# Mutating an antibody Fv against BlsA

The target was BlsA from Corynebacterium jeikeium: MVTKWIQNLSQSDLALLKNFVVQSGNIKSLSAQYSVSYPTMRARLDTLIEKIKIGDEEPDTFIAQLQAYAIDRKVPSQFVQEIAEIYYTRKE

The starting Fv (each chain numbered sequentially, with H: for heavy, L: for light and no prefix for target residues): VH: EVKLLESGGGLVQPGGSLKLSCAASGFTFNKHRMNWVRQAPGKGLEWIGEINADGNTANYTPSLKDKFIISRDNAKNTLYLQMIKVRSEDTALYYCVRARGTFKTIVSWGQGTLVTVSA VL: QAVVTQESALTTSPGETVTLTCRSSTGAVNYDNYPNWVQEKPDHLFTGLIGGTSFRLPGVPARFSGSLIGDKAALTITGAQTEDEAIYFCALGDRDVTVFGGGTKLTVL

Predicted starting complex, target first:
């Protein structure tokens, strides 16, 4: 059984997570591996962290996937919150 | 119907310990974030902390960290609050509060259990 | 830790529109602060009213609405009724922490 927070990560997210661990958390080495600047790698890791936290905090798989999708597409959080509240009310 | 019933309150001496319970029914307990909130006599509400649906992550009001341990038993539909080395200022009604989703919508309240800390 | 501030007391009359506000010491209130509104009636009877800034919970009368006004979260009661006399708490937070305001005592005369 795959852990809930893992299910919401893309293949590229999982690769980044693996490479972060392999580099022992060294962001400079990780940014070199991906041929990007340190600030760019910092931003990618922050996005990954946000997705992981959503997977731990959101028990509903549809809403967790919606939040992860919205992060990738830069959808304002207001729209996600409004959709989630409608969804929860219909489920109850 | 949704029901949250707190228990385990009572009289306790300063320095003592007390474990509160909240029995939950009428909803899928293991899909909801749960909270403890207290109200001291004549005062407003103070959020103590929360625990996620799986029970593996708890967050607390920073000044109350180390005074309380929140846990849950999803097989028994029960939320717990362990109170550590209680002081007189911990005298309050303690409420079990149901929230949902990452957005922390507060959807249900219990009626509270009274903890009185007195020498 | 943020301090959440509400009016201590407001008075209105049946049929009037009243707005309660909720501000944060750390800055403008927005959707990512997850504003919630909760009603307390005697004896310690708490009922959730509004979540997600403006989402009215099931069973809450339509006269209650939530919004952002300027830098604050707001609860508006359009056409207040005598049974609306209660204490109203807002809660603001972030992913990790929730903070309640001091509560507004609403009197309906």
């Amino acid at each position: 059984m795959v852990t809930k927070w893992i299910q919401n990560l893309s293949q590229s997210d999982l690769a980044l997570l693996k490479n972060f661990v392999v580099q022992s958390g060294n962001i400079k080495s990780l940014s070199a591996q991906y041929s990007v600047s340190y600030p760019t790698m910092r931003a990618r890791l922050d996005t990954l962290i946000e997705k992981i936290k959503i997977g731990d905090e959101e028990p509903d798989t549809f809403i967790a996937q919606l939040q992860a999708y919205a992060i990738d597409r830069k959808v304002p959080s207001q729209f996600v919150q409004e959709i989630a509240e409608i969804y929860y009310t219909r489920k109850e | 119907e949704v029901k949250l019933l707190e228990s385990g309150g009572g009289l306790v001496q300063p320095g003592g310990s007390l474990k509160l319970s909240c029995a939950a029914s009428g909803f899928t307990f293991n899909k909801h974030r749960m909270n403890w909130v207290r109200q001291a006599p004549g005062k407003g509400l103070e959020w103590i902390g929360e625990i996620n649906a799986d029970g593996n992550t708890a967050n607390y009001t920073p000044s109350l960290k180390d005074k309380f341990i929140i846990s849950r038993d999803n097989a028994k539909n029960t939320l717990y609050l362990q109170m550590i080395k209680v002081r007189s200022e911990d005298t309050a009604l303690y409420y079990c509060v149901r929230a949902r989703g990452t957005f922390k919508t507060i959807v249900s309240w219990g009626q509270g259990t009274l903890v009185t800390v007195s020498a | 830790q943020a301090v959440v501030t509400q009016e201590s007391a407001l008075t209105t009359s049946p049929g009037e529109t009243v707005t309660l506000t909720c501000r944060s010491s750390t800055g403008a209130v927005n959707y990512d602060n997850y504003p919630n509104w909760v009603q307390e009636k005697p004896d310690h009877l708490f009922t959730g009213l509004i979540g997600g800034t403006s989402f009215r919970l099931p069973g809450v009368p339509a006269r209650f609405s939530g919004s952002l006004i300027g830098d604050k979260a707001a609860l508006t009661i359009t056409g207040a009724q005598t049974e609306d006399e209660a204490i109203y708490f807002c809660a603001l937070g972030d992913r990790d922490v929730t903070v309640f305001g001091g509560g507004t005592k609403l009197t309906v005369l």

All structures and binding outcomes here were predicted by computer, and none was measured.

## L:G52S + L:S54T

Both mutations were in CDR-L2, where L:G52 only grazed Q81 and L:S54 had no stable contact with the target. Predicted binding improved, and this mutant became the baseline.

L:S52 packed against E85 and hydrogen-bonded to it, while L:T54 just brushed E82. A serine hydroxyl can donate to a carboxylate while taking up little room, which made L:G52S the likelier contributor, although the two mutations were never separated.

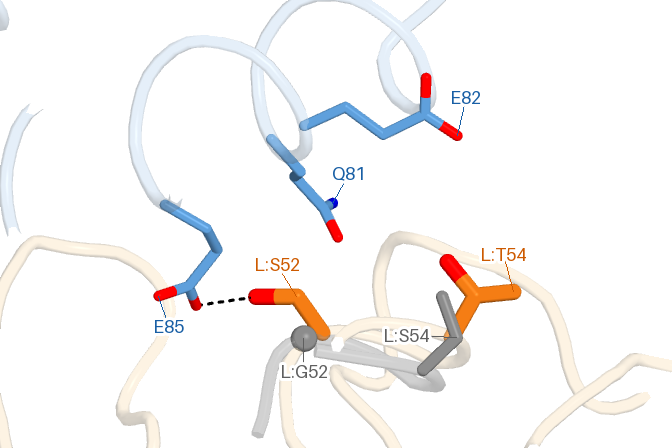
L:G52S + L:S54T, with old side chains in gray, new ones in orange and target residues Q81, E82 and E85 in blue. In every panel, a dashed line is a polar contact in that particular model; the text counts only contacts that most of the models share.

## L:S52K

Lysine replaced the new serine that bonded to E85. Set against the baseline, this mutant was predicted to bind far more weakly, and the serine stayed.

No reliable binding pose emerged, so there were no contacts to inspect. Lysine beside a glutamate looks attractive on charge alone, but a site that began as glycine may have lacked space for such a long side chain.

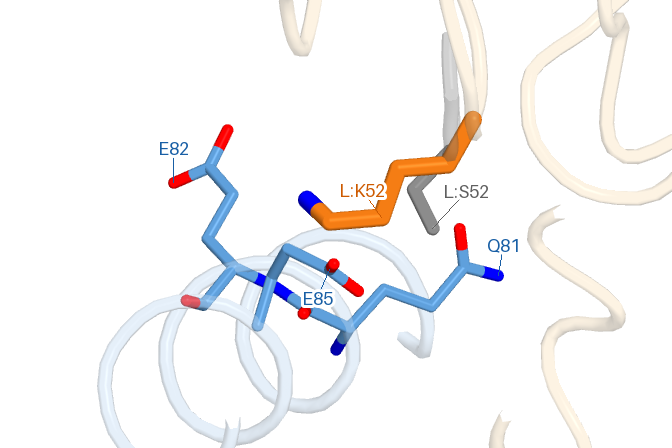
L:S52K with target residues Q81, E82 and E85.

## L:Y31S

In CDR-L1, L:Y31 lay against Q78 and hydrogen-bonded to it, while its backbone bonded to Q81. Predicted binding after the swap to serine: about unchanged. The baseline was kept.

Serine lost the Q78 hydrogen bond but preserved the packing and the backbone bond, and L:F55 picked up I86. The tyrosine ring seemed dispensable, perhaps because the main chain did much of the work here.

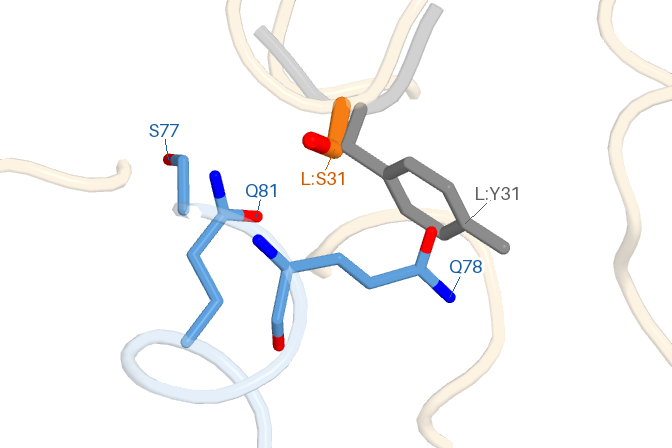
L:Y31S with target residues S77, Q78 and Q81.

## H:N52L + L:Y31R

This mutant changed H:N52 in CDR-H2, which skimmed D56, and the same tyrosine beside Q78 and Q81. Modelled binding held level, and neither mutation was adopted.

H:L52 packed against E57. L:R31 traded the Q78 hydrogen bond for a salt bridge to E82 and kept the other contacts. Surface salt bridges often barely repay the cost of shedding water, which could explain why the new one came with no net gain.

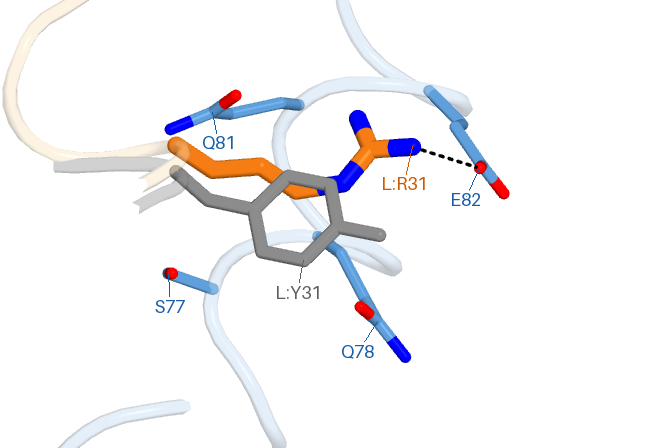
L:Y31R with target residues S77, Q78, Q81 and E82.

## H:T105N + L:Y34L + L:F55L

H:T105 in CDR-H3 packed against E85 and hydrogen-bonded to it, L:Y34 in CDR-L1 rested on Q81, and L:F55 in CDR-L2 leaned on E85. Compared with the baseline, the triple mutant had inferior predicted binding and was dropped.

H:N105 kept the bond without the packing, L:L34 hardly reached Q81, and L:L55 touched E82 and E85. Elsewhere, L:S52 let go of E85, and H:T102 exchanged a hydrogen bond to E58 for packing. The fit around Q81 and E85 had probably loosened, though no single mutation could be blamed.

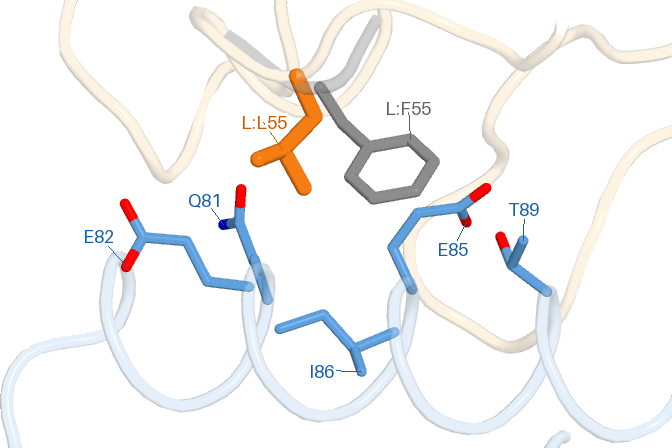
L:F55L with target residues Q81, E82, E85, I86 and T89.

## H:R98N + L:D32S

H:R98 in CDR-H3 formed a salt bridge with E92, and L:D32 in CDR-L1 hydrogen-bonded to S77. Expected binding with both made neutral: reduced. The baseline stood.

H:N98 lost contact with the target, and L:S32 only brushed S77 and Q81. L:R95 also came away from E57, although H:R33 gained a bond to that residue's backbone. Each mutation removed a polar interaction, so either could have caused the decline.

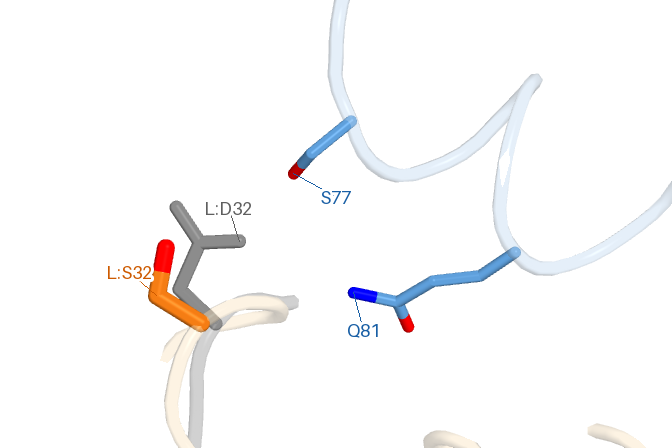
L:D32S with target residues S77 and Q81.

## H:F103L

H:F103 in CDR-H3 sat against Q67, Q81 and A84, all in target helices. Predicted binding with leucine improved, and the mutation was carried into the baseline.

H:L103 gave up Q67, kept Q81 and A84, and reached E85 and Y88. H:T102 also gained packing with E58, and L:F55 with I86. The spacing of Q81, A84, E85 and Y88 puts them along one helical face, which a branched leucine plausibly fitted better than a flat ring.

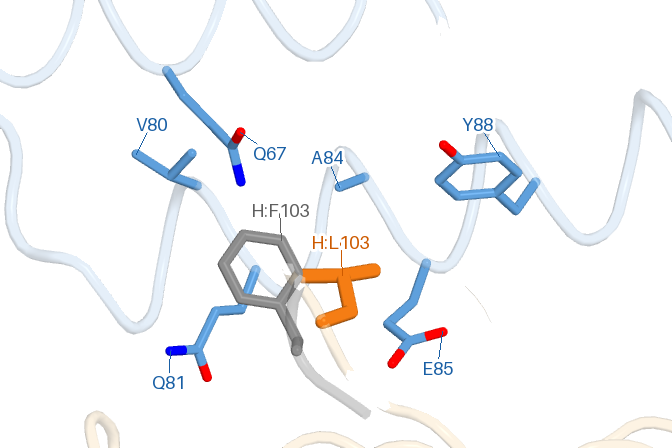
H:F103L with target residues Q67, V80, Q81, A84, E85 and Y88.

## H:A53L + H:R98K + H:R100S

H:A53 in CDR-H2 touched P59. In CDR-H3, H:R98 now only grazed E92, whereas H:R100 formed salt bridges with E85 and E92 and lay against Y88. Next to the baseline, this mutant's computed binding was far inferior, and it was discarded.

H:L53 scarcely met P59, H:K98 had no lasting contact, and H:S100 barely reached E85 and Y88. H:T102 lost interactions with E57, E58 and Q67, while the backbone of H:T28 found E92. Losing the long, charged H:R100 was a likely cause, but extra bulk beside P59 could also have contributed.

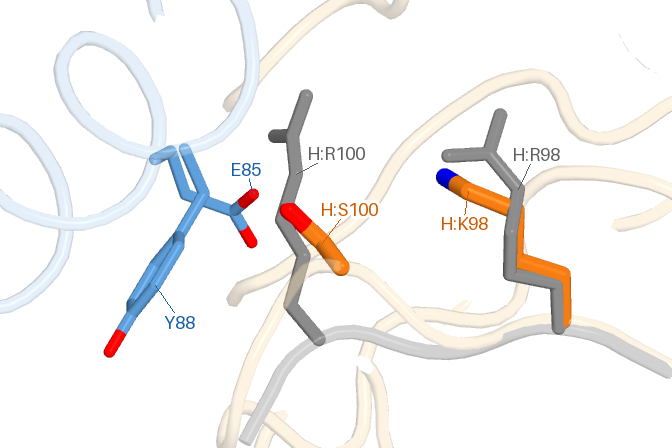
H:R100S and H:R98K with target residues E85 and Y88, the old binder overlaid on the new pose.

## L:Y31F + L:G51E + L:F55Y

L:Y31 contacted Q78 and Q81, the framework residue L:G51 was just within reach of E85, and L:F55 covered E85 and I86. Predicted binding after these mutations: greatly reduced. None was retained.

The complex could not be modelled with confidence. My main suspect was L:G51E, which put bulk and negative charge near E85, especially since L:Y31 had already tolerated larger changes. An effect of the hydroxyl added by L:F55Y could not be excluded.

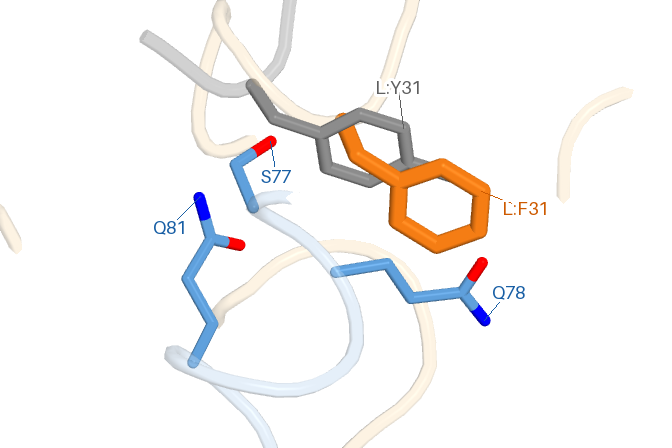
L:Y31F with target residues S77, Q78 and Q81.

## L:S52R + L:F55H

Both CDR-L2 residues packed against E85, with L:S52 also hydrogen-bonding to it and L:F55 extending to I86. Modelled binding worsened sharply, leaving the baseline in place.

Again there was no trustworthy pose. The result echoed L:S52K and suggested that a complementary charge could not make up for crowding, though the histidine may have added to the loss.

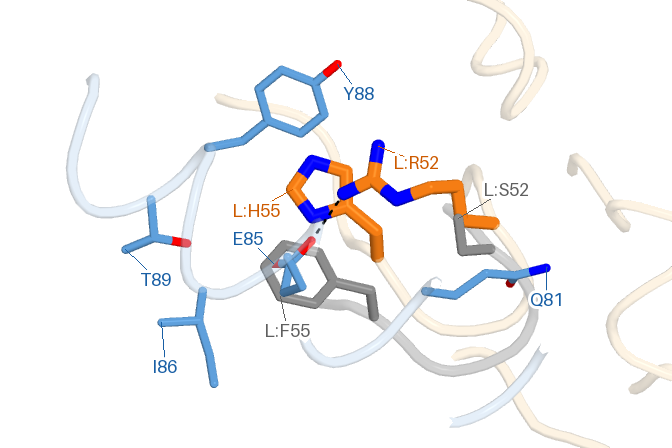
L:S52R + L:F55H with target residues Q81, E85, I86, Y88 and T89.

## H:L103I + L:R95N

H:L103 lay along the helix from Q81 to Y88. L:R95 in CDR-L3 packed against K53 and E57 and formed a salt bridge with the latter. In predicted binding, the mutant was indistinguishable from the baseline, which was kept.

H:I103 held A84, E85 and Y88 but lost Q81, and L:N95 disengaged. H:K31 gained a bond to the P59 backbone, while H:H32 lost its bond to E92 and L:F55 left I86. The L:R95 salt bridge appeared nonessential, unless other changes compensated for it.

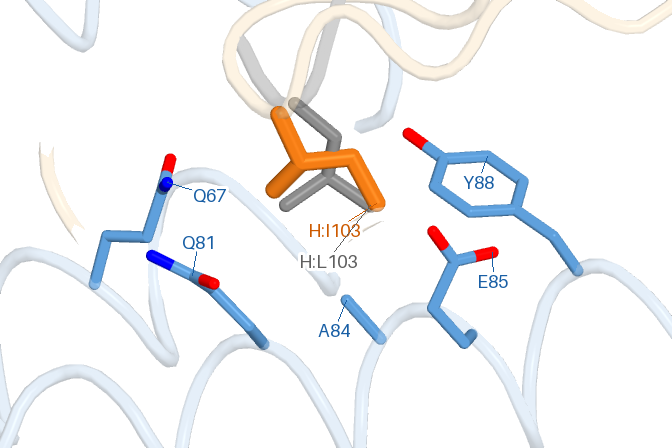
H:L103I with target residues Q67, Q81, A84, E85 and Y88.

## H:R100Q + L:Y34R + L:D96W

H:R100 paired with E85 and E92 beside Y88, L:Y34 rested on Q81, and L:D96 in CDR-L3 sat near the like-charged E57. Computed binding with all three replaced: reduced. The mutant was set aside.

H:Q100 still touched Y88 but made no salt bridges, L:R34 stayed on Q81, and L:W96 found no steady partner. Any relief from removing the aspartate was apparently outweighed, most plausibly by losing the charge of H:R100 and perhaps the ring of L:Y34.

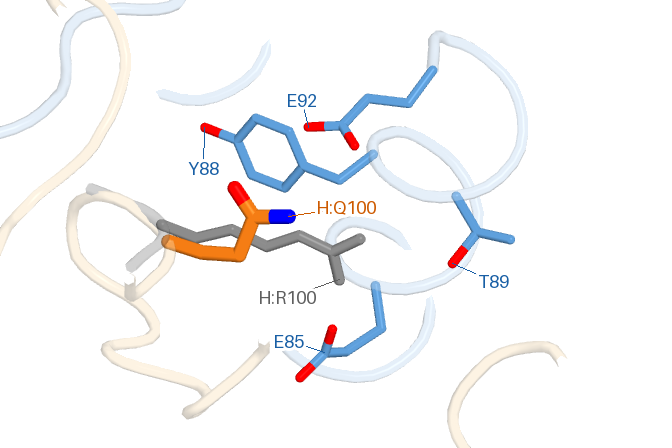
H:R100Q with target residues E85, Y88, T89 and E92.

## H:N52I + L:P58L + L:G93A

H:N52 skimmed D56, L:P58 in CDR-L2 grazed T89, and L:G93 in CDR-L3 had no consistent target contact. Predicted binding improved, and all three mutations entered the baseline.

H:I52 packed against D56 and E57, while the light-chain positions gained no contacts. H:K31 settled against P59, and H:D54 came close to the like-charged D56. Isoleucine may have helped by covering the nonpolar parts of the acidic residues. However, leucine here had brought no gain alongside L:Y31R, so the benefit could reflect either isoleucine's shape or indirect effects of the light-chain mutations.

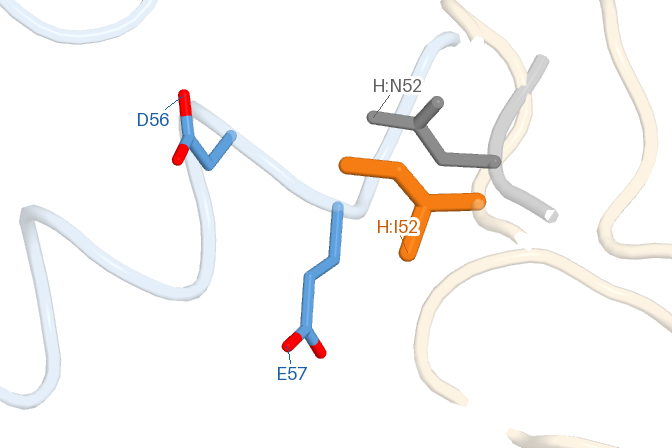
H:N52I with target residues D56 and E57.

## H:R100S + L:S52D

This pair altered partners of E85 on both chains: the salt-bridging H:R100, which also contacted Y88 and E92, and the hydrogen-bonding L:S52. Against the baseline, the mutant's expected binding was much weaker, and it was not kept.

The Fv adopted a different pose, with H:S100 barely reaching E85 and L:D52 only brushing Q81. Removing a positive charge and adding a negative one probably made this surface a poor match for the acidic helix.

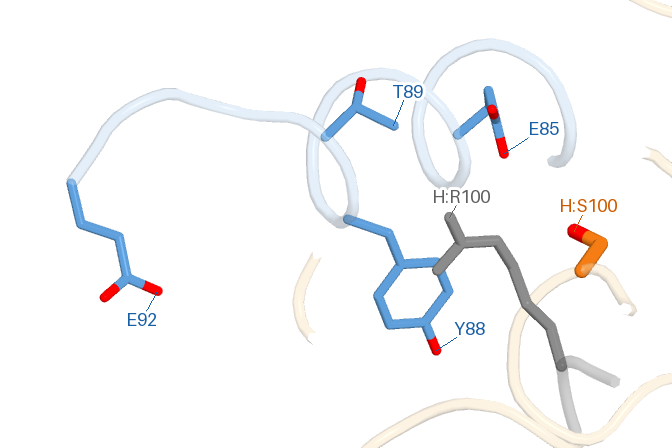
H:R100S with target residues E85, Y88, T89 and E92.

## L:Y34F

This mutation removed the hydroxyl from the tyrosine resting on Q81. Predicted binding afterward: essentially the same. Tyrosine remained in the baseline.

Phenylalanine packed against Q81 as well, suggesting that the hydroxyl contributed little.

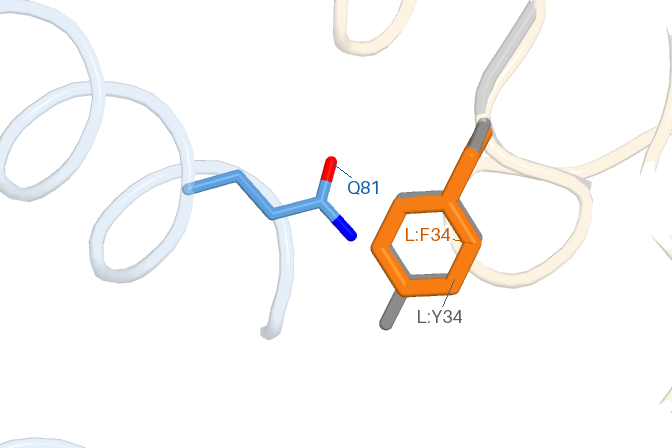
L:Y34F with target residue Q81.

## L:Y34V

The same tyrosine on Q81 was next replaced by valine. Modelled binding worsened, and the mutation was dropped.

L:V34 hardly touched Q81, much like leucine earlier. Taken with the phenylalanine result, this implied that the position needed the reach and broad surface that a ring provides.

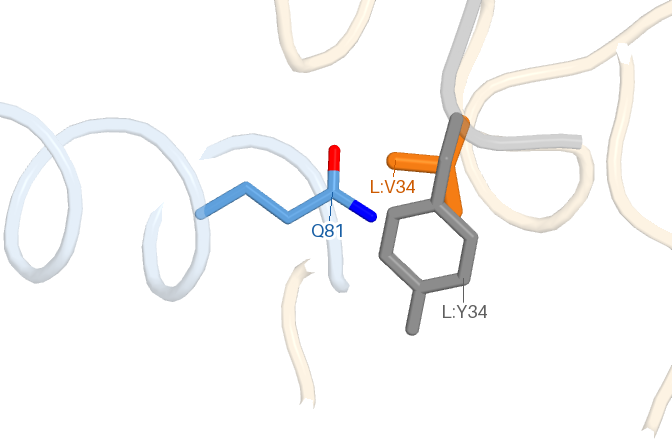
L:Y34V with target residue Q81.

## H:N56S + L:N30T + L:Y34F

Neither H:N56 in CDR-H2 nor L:N30 in CDR-L1 had a stable target contact, while L:Y34 lay on Q81. The mutant and the baseline came out about equal in predicted binding, so nothing was carried forward.

H:S56 and L:T30 stayed clear of the target, and L:F34 kept its packing. H:D54 was no longer close to D56, but with no evident benefit, so that repulsion may have been mild.

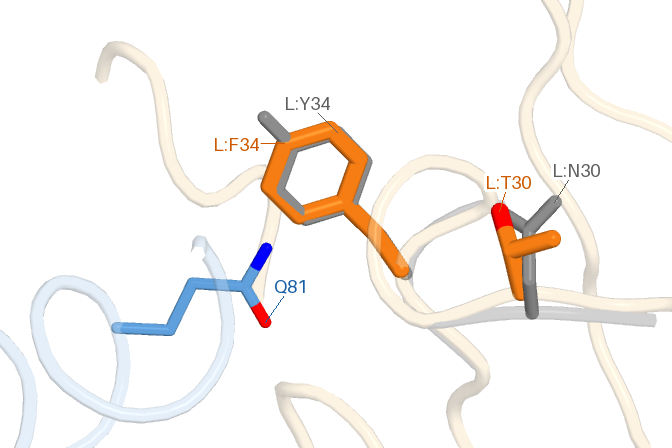
L:Y34F and L:N30T with target residue Q81.

## H:R33Q + H:R100F + L:S52Y

H:R33 in CDR-H1 formed a salt bridge with E57, H:R100 engaged E85, Y88 and E92, and L:S52 bonded to E85. Predicted binding after the three replacements: far lower. The baseline was unchanged.

Without a dependable pose, the cause could only be inferred. The mutant removed positive charges facing two acidic patches and put a large ring at a position where other large side chains had fared badly.

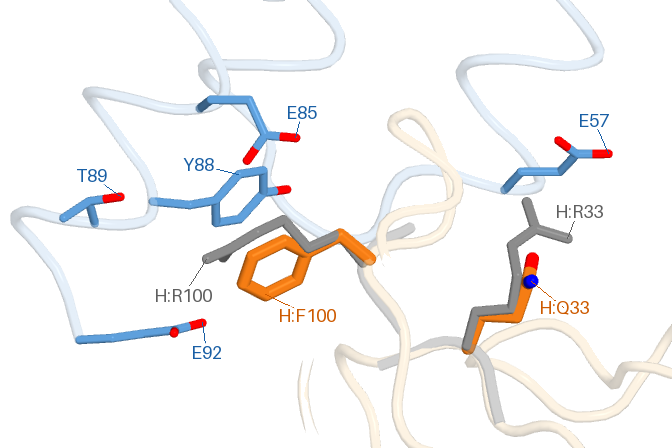
H:R100F and H:R33Q with target residues E57, E85, Y88, T89 and E92, the mutant overlaid on the earlier design's pose.

## The resulting design and what BlsA wants

The best design carried H:N52I + H:F103L + L:G52S + L:S54T + L:P58L + L:G93A. It was predicted to bind far better than the starting Fv, with moderate confidence in the modelled interface.

Its sequence was: VH: EVKLLESGGGLVQPGGSLKLSCAASGFTFNKHRMNWVRQAPGKGLEWIGEIIADGNTANYTPSLKDKFIISRDNAKNTLYLQMIKVRSEDTALYYCVRARGTLKTIVSWGQGTLVTVSA VL: QAVVTQESALTTSPGETVTLTCRSSTGAVNYDNYPNWVQEKPDHLFTGLIGSTTFRLLGVPARFSGSLIGDKAALTITGAQTEDEAIYFCALADRDVTVFGGGTKLTVL

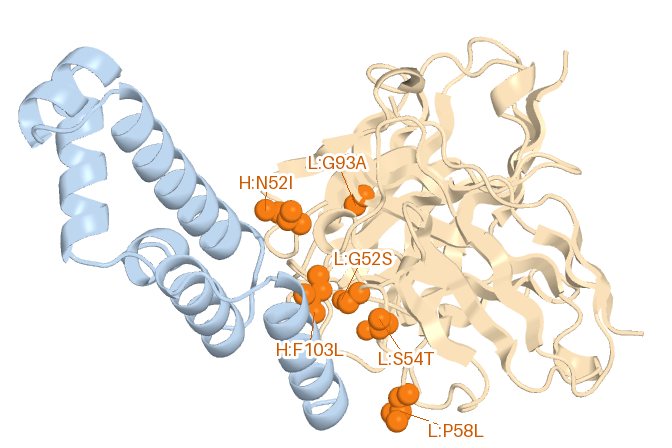
The whole final complex, with the target in pale blue, the binder in pale orange and side chains that differ from the start as orange spheres.

The predictions favored a close fit to the helical stretch from S77 to T89, centered on E85. That meant arginine at H:100 to pair with E85 and E92, and a small hydrogen-bond donor, serine, at L:52. Leucine was preferred to phenylalanine at H:103, with isoleucine apparently tolerated, and either tyrosine or phenylalanine at L:34 served to cover Q81. H:T105, L:F55, L:D32 and H:R98 looked worth keeping, though they were only changed in combinations.

Around D56 to P59, the favored design used H:R33 for charge pairing, H:T102 for hydrogen bonds to E58 and Q67, and H:I52 and H:A53 for packing. L:31 and L:95 appeared more forgiving.

The predictions argued against bulky residues at L:52, even positive ones, and against shorter aliphatic side chains at L:34. Mutants that introduced an acid beside E85 or gave up H:R100 were always predicted to bind less well, although each carried other mutations too.